Design review of a nanobody against a Williamsia DUF2505 protein

A helical lysine stands beside a hydrophobic loop at this site on the DUF2505 domain-containing protein from Williamsia. The binder is a nanobody, numbered sequentially along its chain rather than by an antibody scheme. All structures and effects on binding described here are computed, not measured.

Target sequence: MATKLQHTIEFPFGMAAYRKAISDPEYWSTLAVGSDKAPGELESADITDTGAQIALIQKIPADKLPSAVTSMIPGDLAIHRTVSIEFTSDDRSAGTFDATVNGAPATTSGTIEATGAEKCSIAFTGEVTVRIPLIGGKIEKMIAENMRTLFEAERDFTIAWHDEHP

Starting nanobody: ELQLVESGGGLVQAGGSLTVSCAASGDTIDDYFLGWSRQAPGKERELVAEIDLDSDNDYADTVKGRFTISRDNAKNTLYLQMNSLKPEDTAMYYCAALKLRPDWSRRVHWGQGTQVTVSG

In silico complex, binder last:
């Protein structure tokens, strides 16, 4: 049984500024690199007037992982993410996201809805599925909470990026 | 070679309490995630409770506040304390043990089950 994921973030700026940020490939490459300790990478960014198709790898250092995860993988965790965004109007965008770990029996996926001409709000709706008997449900809940934390960190990153790229 | 044998099932009246046990042999349970699942007639097996390596517990919503899982590594035994039993708790109860391996491989060891019947 999958675990539901619902979360909303809000920016102090509107959709135009949000769209400007996510239409810049440097935004995505900076987001993907993350920390010096376990840097990720941007795999691709296909950005057009109508949307964006993003693939990136984010990494979590091994010393930050729960023991359940370290028992299944050696070293740093590599999370393969894709984001698909369609700009449906001047004050709306719709999209999807997914996140996987190569070979792992776990998937996270859902939709992204951004709205708001004066203050942009992004709603994430999705689910986490972990196909490990006995403990899958517990790991799903842990992943869902970490995804909410990730979305909050990405909001803060985007606000900082906007302030530095007026 | 881990083997699991459940015991302690039986007939109990609604509102009553029962403890079921799962004795392990052939290996120690220290490195295993442990849990209890149940299967009522004509229904799919469902996870009831899980306890991880650090004795951190998780429960199905239908049993939260009524059931308590615990492990005693010294006795190589897993327990499920069931309180405030309801007729819908009637099922065959199975213990399970899972040891995770580095290549995402995993094997679940199951016991034979113990029947719990709640009347009234």
């Amino acid at each position: 049984m999958a675990t539901k994921l619902q979360h909303t973030i809000e920016f102090p700026f509107g959709m135009a500024a949000y769209r400007k940020a996510i239409s810049d490939p440097e935004y995505w490459s900076t987001l993907a690199v993350g920390s010096d300790k376990a840097p990720g990478e941007l795999e691709s960014a296909d950005i057009t007037d109508t949307g964006a198709q993003i693939a990136l790898i984010q990494k979590i250092p091994a010393d930050k992982l729960p023991s359940a995860v370290t028992s299944m993988i050696p070293g740093d965790l590599a999370i393969h993410r894709t984001v698909s965004i369609e700009f449906t109007s001047d004050d709306r965008s719709a999209g999807t996201f997914d996140a996987t770990v190569n070979g792992a029996p776990a998937t996270t996926s859902g939709t992204i809805e951004a709205t708001g001409a004066e203050k942009c709000s992004i709603a994430f709706t999705g689910e986490v599925t972990v196909r490990i008997p006995l403990i899958g449900g517990k790991i799903e809940k842990m992943i869902a909470e970490n995804m909410r934390t990730l979305f909050e960190a990405e909001r803060d990153f985007t606000i900082a990026w906007h302030d530095e790229h007026p | 070679e881990l083997q699991l044998v459940e015991s302690g099932g039986g007939l109990v009246q609604a509102g009553g309490s029962l403890t079921v046990s799962c004795a392990a042999s052939g290996d120690t349970i220290d490195d295993y995630f442990l849990g209890w699942s149940r299967q009522a007639p004509g229904k799919e097996r469902e996870l009831v409770a899980e306890i991880d390596l650090d004795s951190d517990n998780d429960y199905a919503d239908t049993v939260k506040g009524r059931f308590t899982i615990s492990r005693d590594n010294a006795k190589n035994t897993l327990y499920l304390q069931m309180n405030s039993l309801k007729p819908e708790d009637t099922a065959m109860y199975y213990c399970a043990a899972l040891k995770l391996r580095p290549d995402w491989s995993r094997r679940v060891h199951w016991g034979q089950g113990t029947q719990v019947t709640v009347s009234g």

That lysine, target Lys138, starts out in salt bridges with Glu50, Asp52 and Asp56 of the binder's CDR2. Binder Phe33, Leu47, Leu98, Leu100 and Val108 cover the target loop from Pro133 to Ile135, while binder Trp104 lies across a patch that includes target Met72 and Pro105. Each variant alters the binder and is compared with the incumbent, the best design so far.

The first variant changes leucine 100 to phenylalanine in CDR3, where the leucine rests against target Met72 and Ile135. It ranks worse. No reliable binding arrangement emerges, perhaps because a rigid ring fits poorly between these side chains.

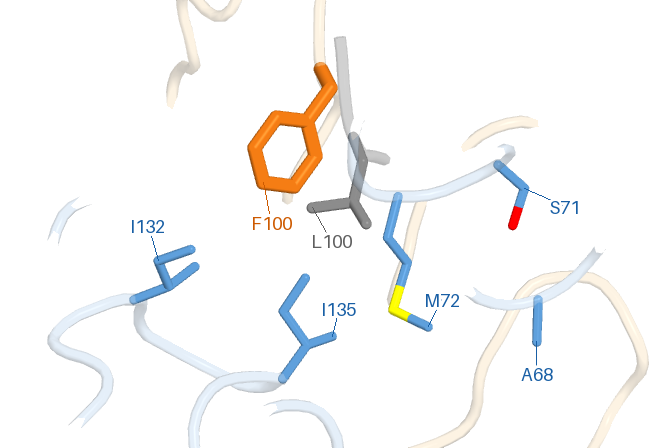
Leucine 100 to phenylalanine near target Met72 and Ile135, with the old side chain gray, the new one orange and target residues blue. Only one of the repeated predictions is pictured each time, with dashes for its possible hydrogen bonds; the discussion ignores those that don't recur across predictions.

In CDR2, aspartate 58 to tryptophan replaces an acid that grazes target Lys138 and Lys141. The variant is predicted to bind worse. Its placement is uncertain, and a bulky ring may suit these lysines less than a negative charge does.

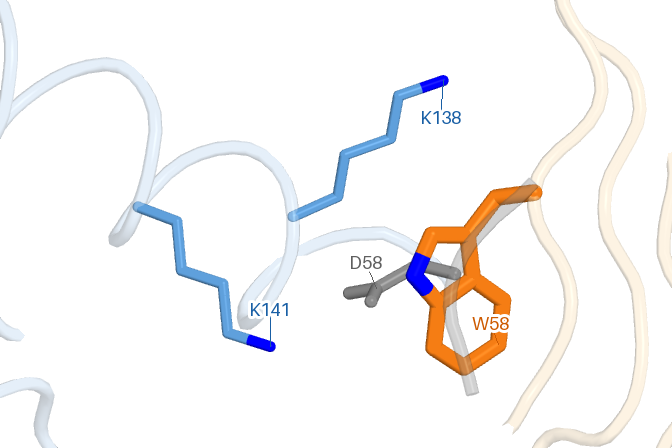
Aspartate 58 to tryptophan, with target Lys138 and Lys141.

Asparagine 57 to serine shortens a neighbour at the fringe of target Lys138. The ranking hardly moves, and the change is not kept. Serine stays peripheral, while binder Glu50 and Asp56 lose their salt bridges, a loss possibly offset by Glu50 now lying against the lysine.

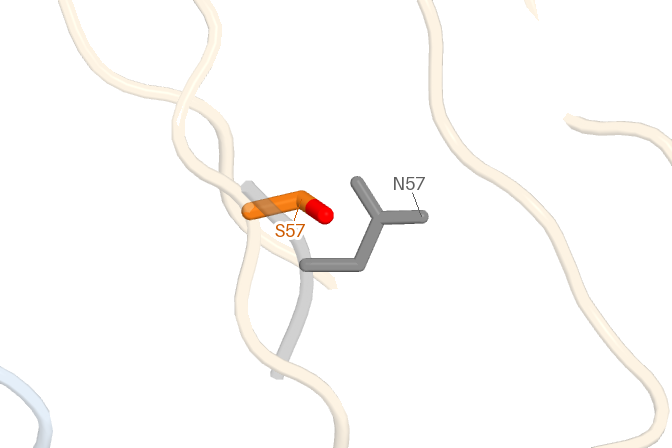
Asparagine 57 to serine, with no target residue close enough to draw.

Aspartate 54 to histidine alters a CDR2 residue that brushes target Ser67. It ranks about the same and is set aside. Histidine makes similarly faint contact, and binder Asp56 again loses its salt bridge, suggesting that this bridge is dispensable.

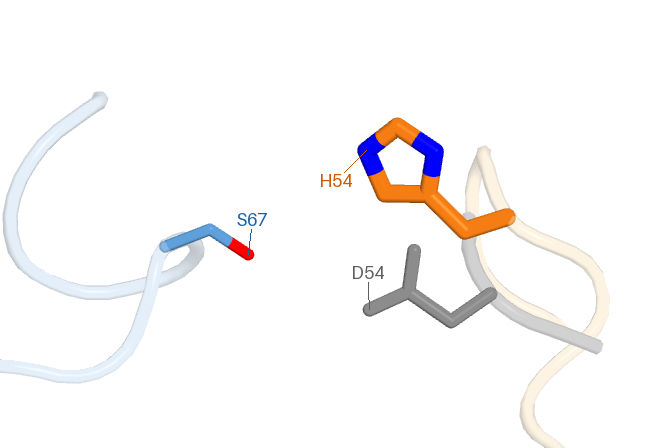
Aspartate 54 to histidine beside target Ser67.

Aspartate 52 to glutamate lengthens an acid that forms a salt bridge with target Lys138. Predicted binding is worse, and the complex is no longer modelled with confidence. Since the charge is unchanged, the reach of the carboxylate probably matters.

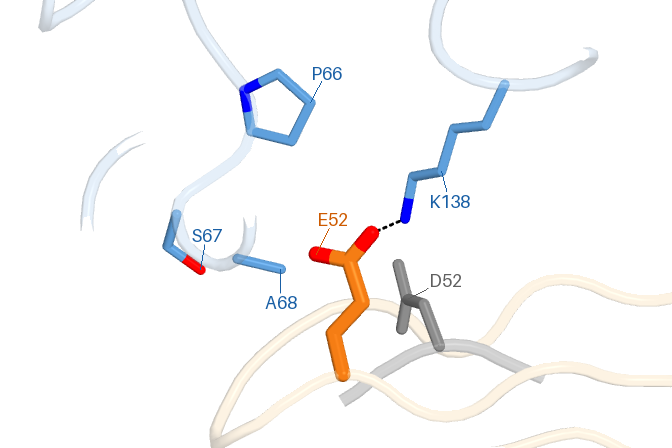
Aspartate 52 to glutamate, with target Ser67, Ala68 and Lys138.

Glycine 35 to aspartate adds a side chain where CDR1 just reaches target Leu134. This variant ranks worse. It has no dependable placement, plausibly because it pushes a charge into a tight, nonpolar space.

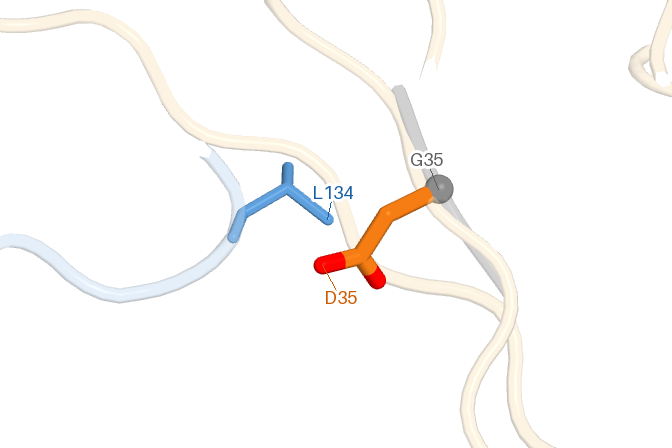
Glycine 35 to aspartate near target Leu134, with the variant laid onto the earlier design's pose.

Alanine 97 to isoleucine enlarges a CDR3 residue that also skims target Leu134. It is predicted to bind worse. The docking becomes uncertain, and there may be too little room for a branched side chain.

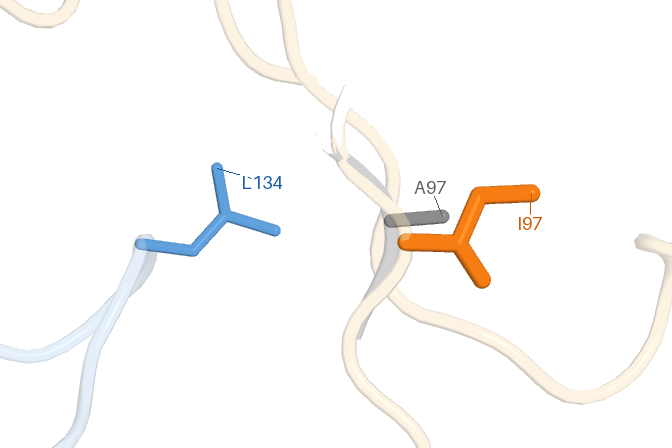
Alanine 97 to isoleucine beside target Leu134.

Leucine 98 to aspartate puts an acid where CDR3 leans on target Leu134 and Ile135. The result ranks worse, with no trustworthy arrangement. A carboxylate here would presumably shed water without finding a polar partner.

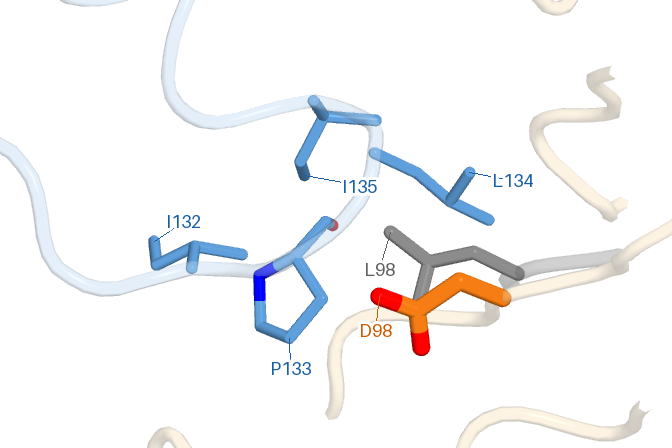
Leucine 98 to aspartate, with the target loop from Ile132 to Ile135.

Leucine 34 to isoleucine moves the branch point of a CDR1 residue in marginal contact with target Leu134. It ranks worse and cannot be placed reliably. The contacts do not explain why.

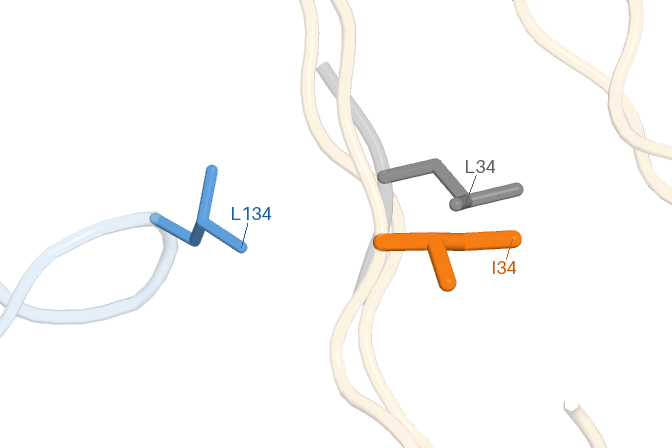
Leucine 34 to isoleucine near target Leu134.

Arginine 101 to phenylalanine removes a charge from CDR3, where the arginine lightly touches target Ser71 and Met72. The variant is predicted to bind better and becomes the incumbent. Phenylalanine only grazes Met72, so the contacts offer no clear cause, though a neutral ring may be the better neighbour for methionine.

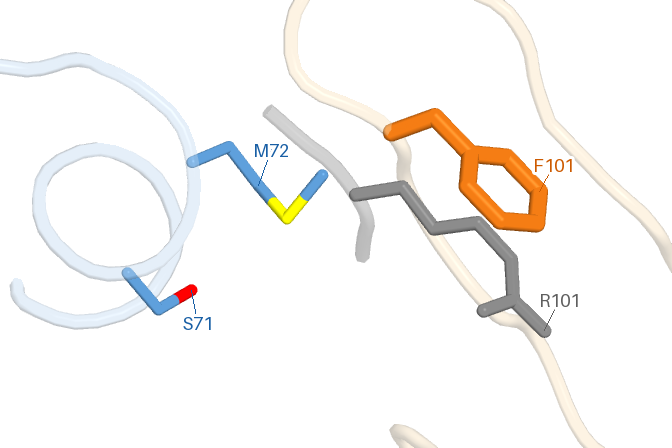
Arginine 101 to phenylalanine, with target Ser71 and Met72.

Glutamate 50 to aspartate shortens another salt-bridge partner of target Lys138. Predicted binding is essentially unchanged, so glutamate stays. The bridge survives and binder Asp58 also pairs with the lysine, while binder Phe33 meets target Leu134 and binder Leu100 meets target Ile132. Either acid seems to serve.

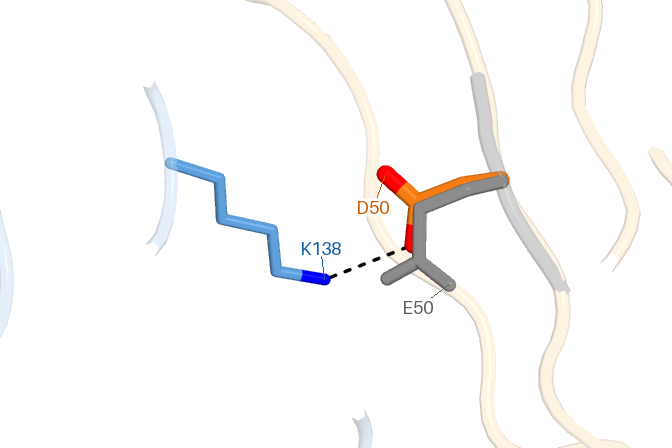
Glutamate 50 to aspartate beside target Lys138, with the old binder laid onto the new pose.

Leucine 100 to tryptophan replaces a side chain that sits against target Met72 in the incumbent. It ranks far worse, with no credible docking. Taken with the phenylalanine variant, this suggests that position 100 cannot accommodate aromatic bulk.

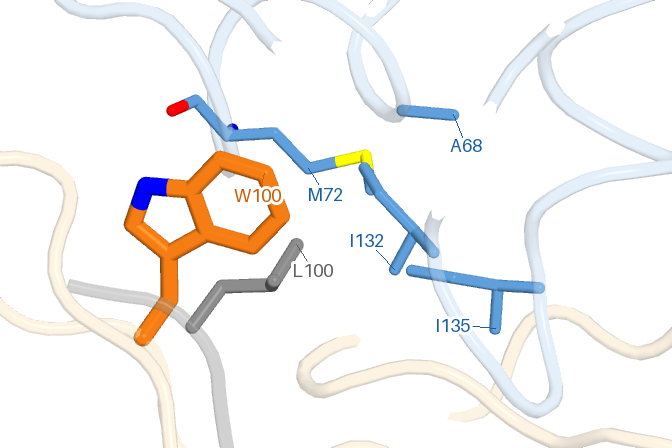
Leucine 100 to tryptophan among target Ala68, Met72, Ile132 and Ile135.

Alanine 97 to tryptophan exchanges the methyl group at the edge of target Leu134 for a double ring. The variant is predicted to bind far worse. Tryptophan finds no lasting contact with the target, and as with isoleucine, size is the likely problem.

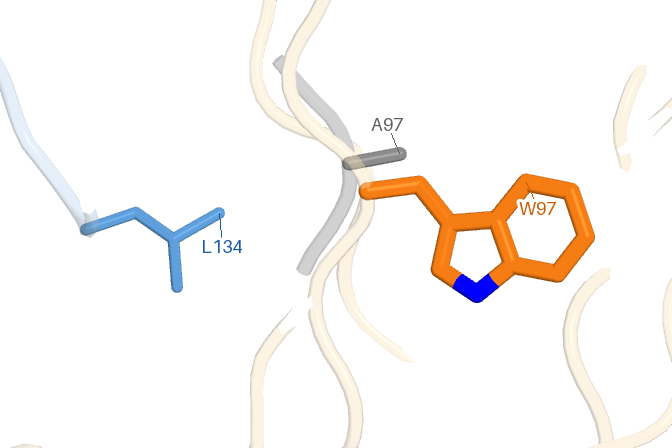
Alanine 97 to tryptophan near target Leu134.

Valine 108 to leucine extends a CDR3 side chain resting on target Pro133. It ranks better and is carried forward with Phe101. Leucine keeps the proline contact, binder Leu100 gains target Ala68, and binder Asp103 forms a backbone-to-backbone hydrogen bond with target Met72. The extra reach may help the whole loop settle.

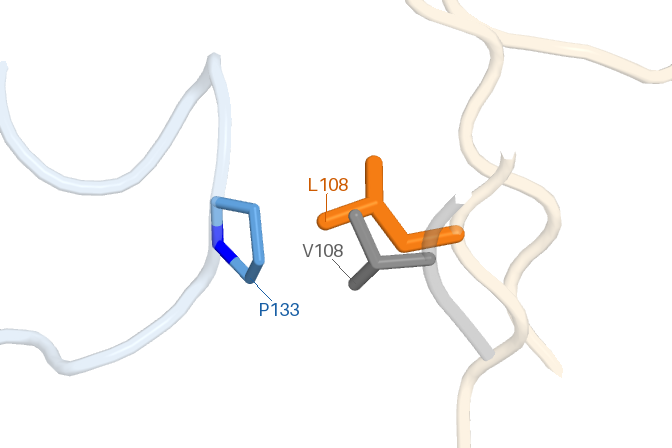
Valine 108 to leucine beside target Pro133.

Tryptophan 104 to glycine removes a CDR3 side chain that spans target Met72, Ile73, Val101, Gly103, Ala104 and Pro105 and hydrogen-bonds to the backbone of target Asn102. Predicted binding is worse. Glycine scarcely reaches Met72 and the hydrogen bond from binder Asp103 disappears, although binder Asp58 moves against target Lys138. The loss of buried surface probably accounts for the decline.

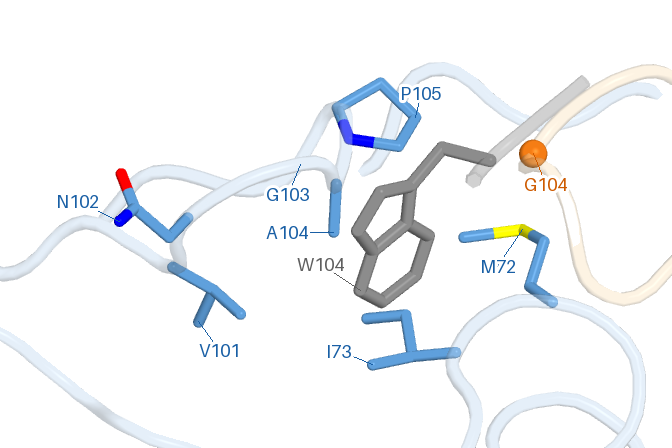
Tryptophan 104 to glycine, with target Met72, Ile73 and Val101 through Pro105.

Glycine 35 to phenylalanine places a ring where the binder has only glancing contact with target Leu134. This ranks far worse, and the binding arrangement is unresolved. With both an acid and a hydrophobic ring disfavored, lack of space is the simplest inference.

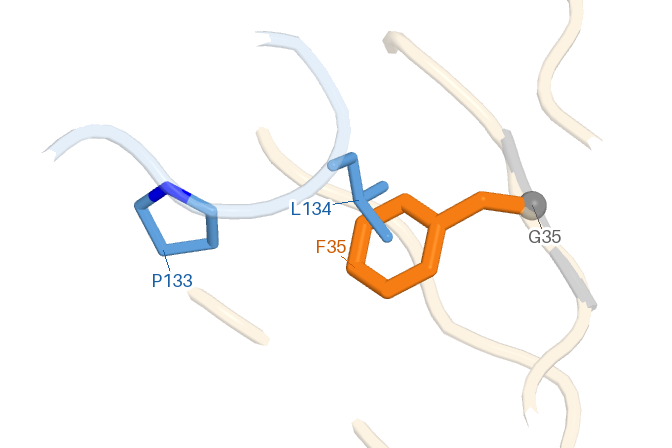
Glycine 35 to phenylalanine near target Pro133 and Leu134, with the variant laid onto the earlier design's pose.

Leucine 100 to methionine puts an unbranched chain where leucine now touches target Ala68 and Met72. It ranks about level with the incumbent, which keeps leucine. Methionine contacts target Met72 and Ile132, and binder Arg106 gains target Pro133, but binder Asp103 loses its hydrogen bond and binder Trp104 leaves target Val101. A flexible chain apparently fits where rings do not.

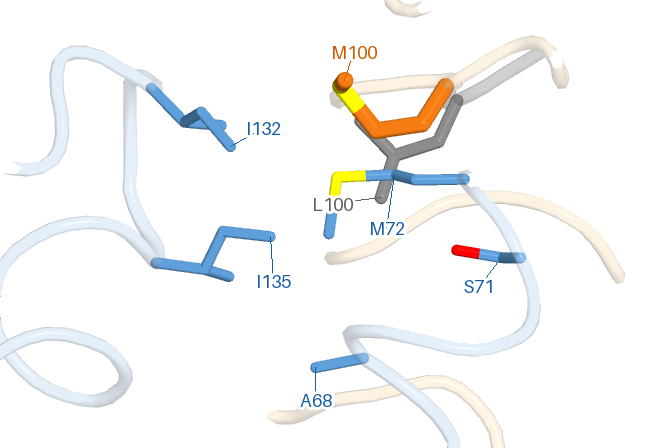
Leucine 100 to methionine, with target Ala68, Met72 and Ile132.

Phenylalanine 33 to isoleucine replaces a CDR1 ring lying against target Ala68 and Ile135. The variant is predicted to bind far better and is kept. Isoleucine engages target Leu134 and Ile135, which binder Leu98 gives up. In CDR2, Leu53 meets target Ser67, Asp54 hydrogen-bonds to that serine's backbone, and Asp58 rests against target Lys138. The smaller side chain may let CDR2 draw closer.

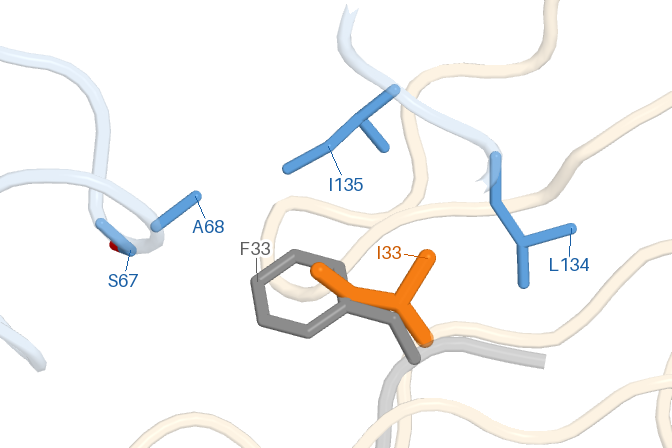
Phenylalanine 33 to isoleucine among target Ser67, Ala68, Leu134 and Ile135.

The best design overall carries Ile33, Phe101 and Leu108. It ranks far better than the start, and its interface is predicted with confidence.

Final nanobody: ELQLVESGGGLVQAGGSLTVSCAASGDTIDDYILGWSRQAPGKERELVAEIDLDSDNDYADTVKGRFTISRDNAKNTLYLQMNSLKPEDTAMYYCAALKLFPDWSRRLHWGQGTQVTVSG

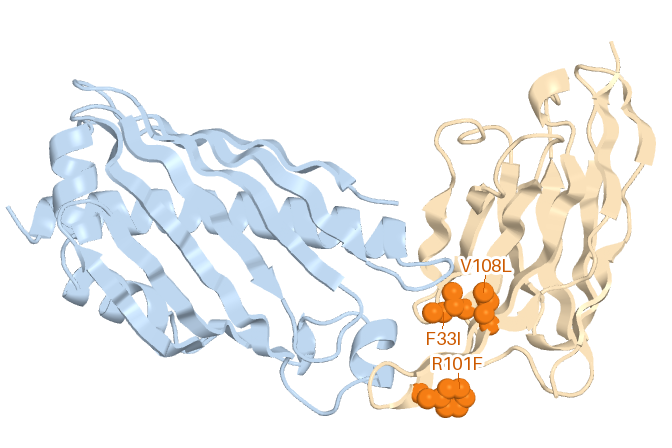
The final complex, with the target pale blue, the binder pale orange and side chains that differ from the start as orange spheres.

The predictions favor a binder that surrounds target Pro133, Leu134 and Ile135 with medium-sized aliphatic side chains: isoleucine at 33 and leucines at 98 and 108, alongside the untested framework Leu47. Toward target Met72, they favor leucine or methionine at 100, phenylalanine over arginine at 101, and a broad tryptophan at 104. Binder Arg106, also untested, adds a hydrogen bond to the backbone of target Arg131.

Around target Lys138, the predictions favor an acidic CDR2, with either acid at 50 and aspartate kept at 52 and 58. Positions 54 and 57 appear tolerant in the starting design, though Asp54 hydrogen-bonds to target Ser67 in the final one. The changes they disfavor are added bulk at 35 or 97, aromatic rings at 100, an acid at 98, tryptophan at 58, glycine at 104, and even the conservative swaps to isoleucine at 34 and glutamate at 52.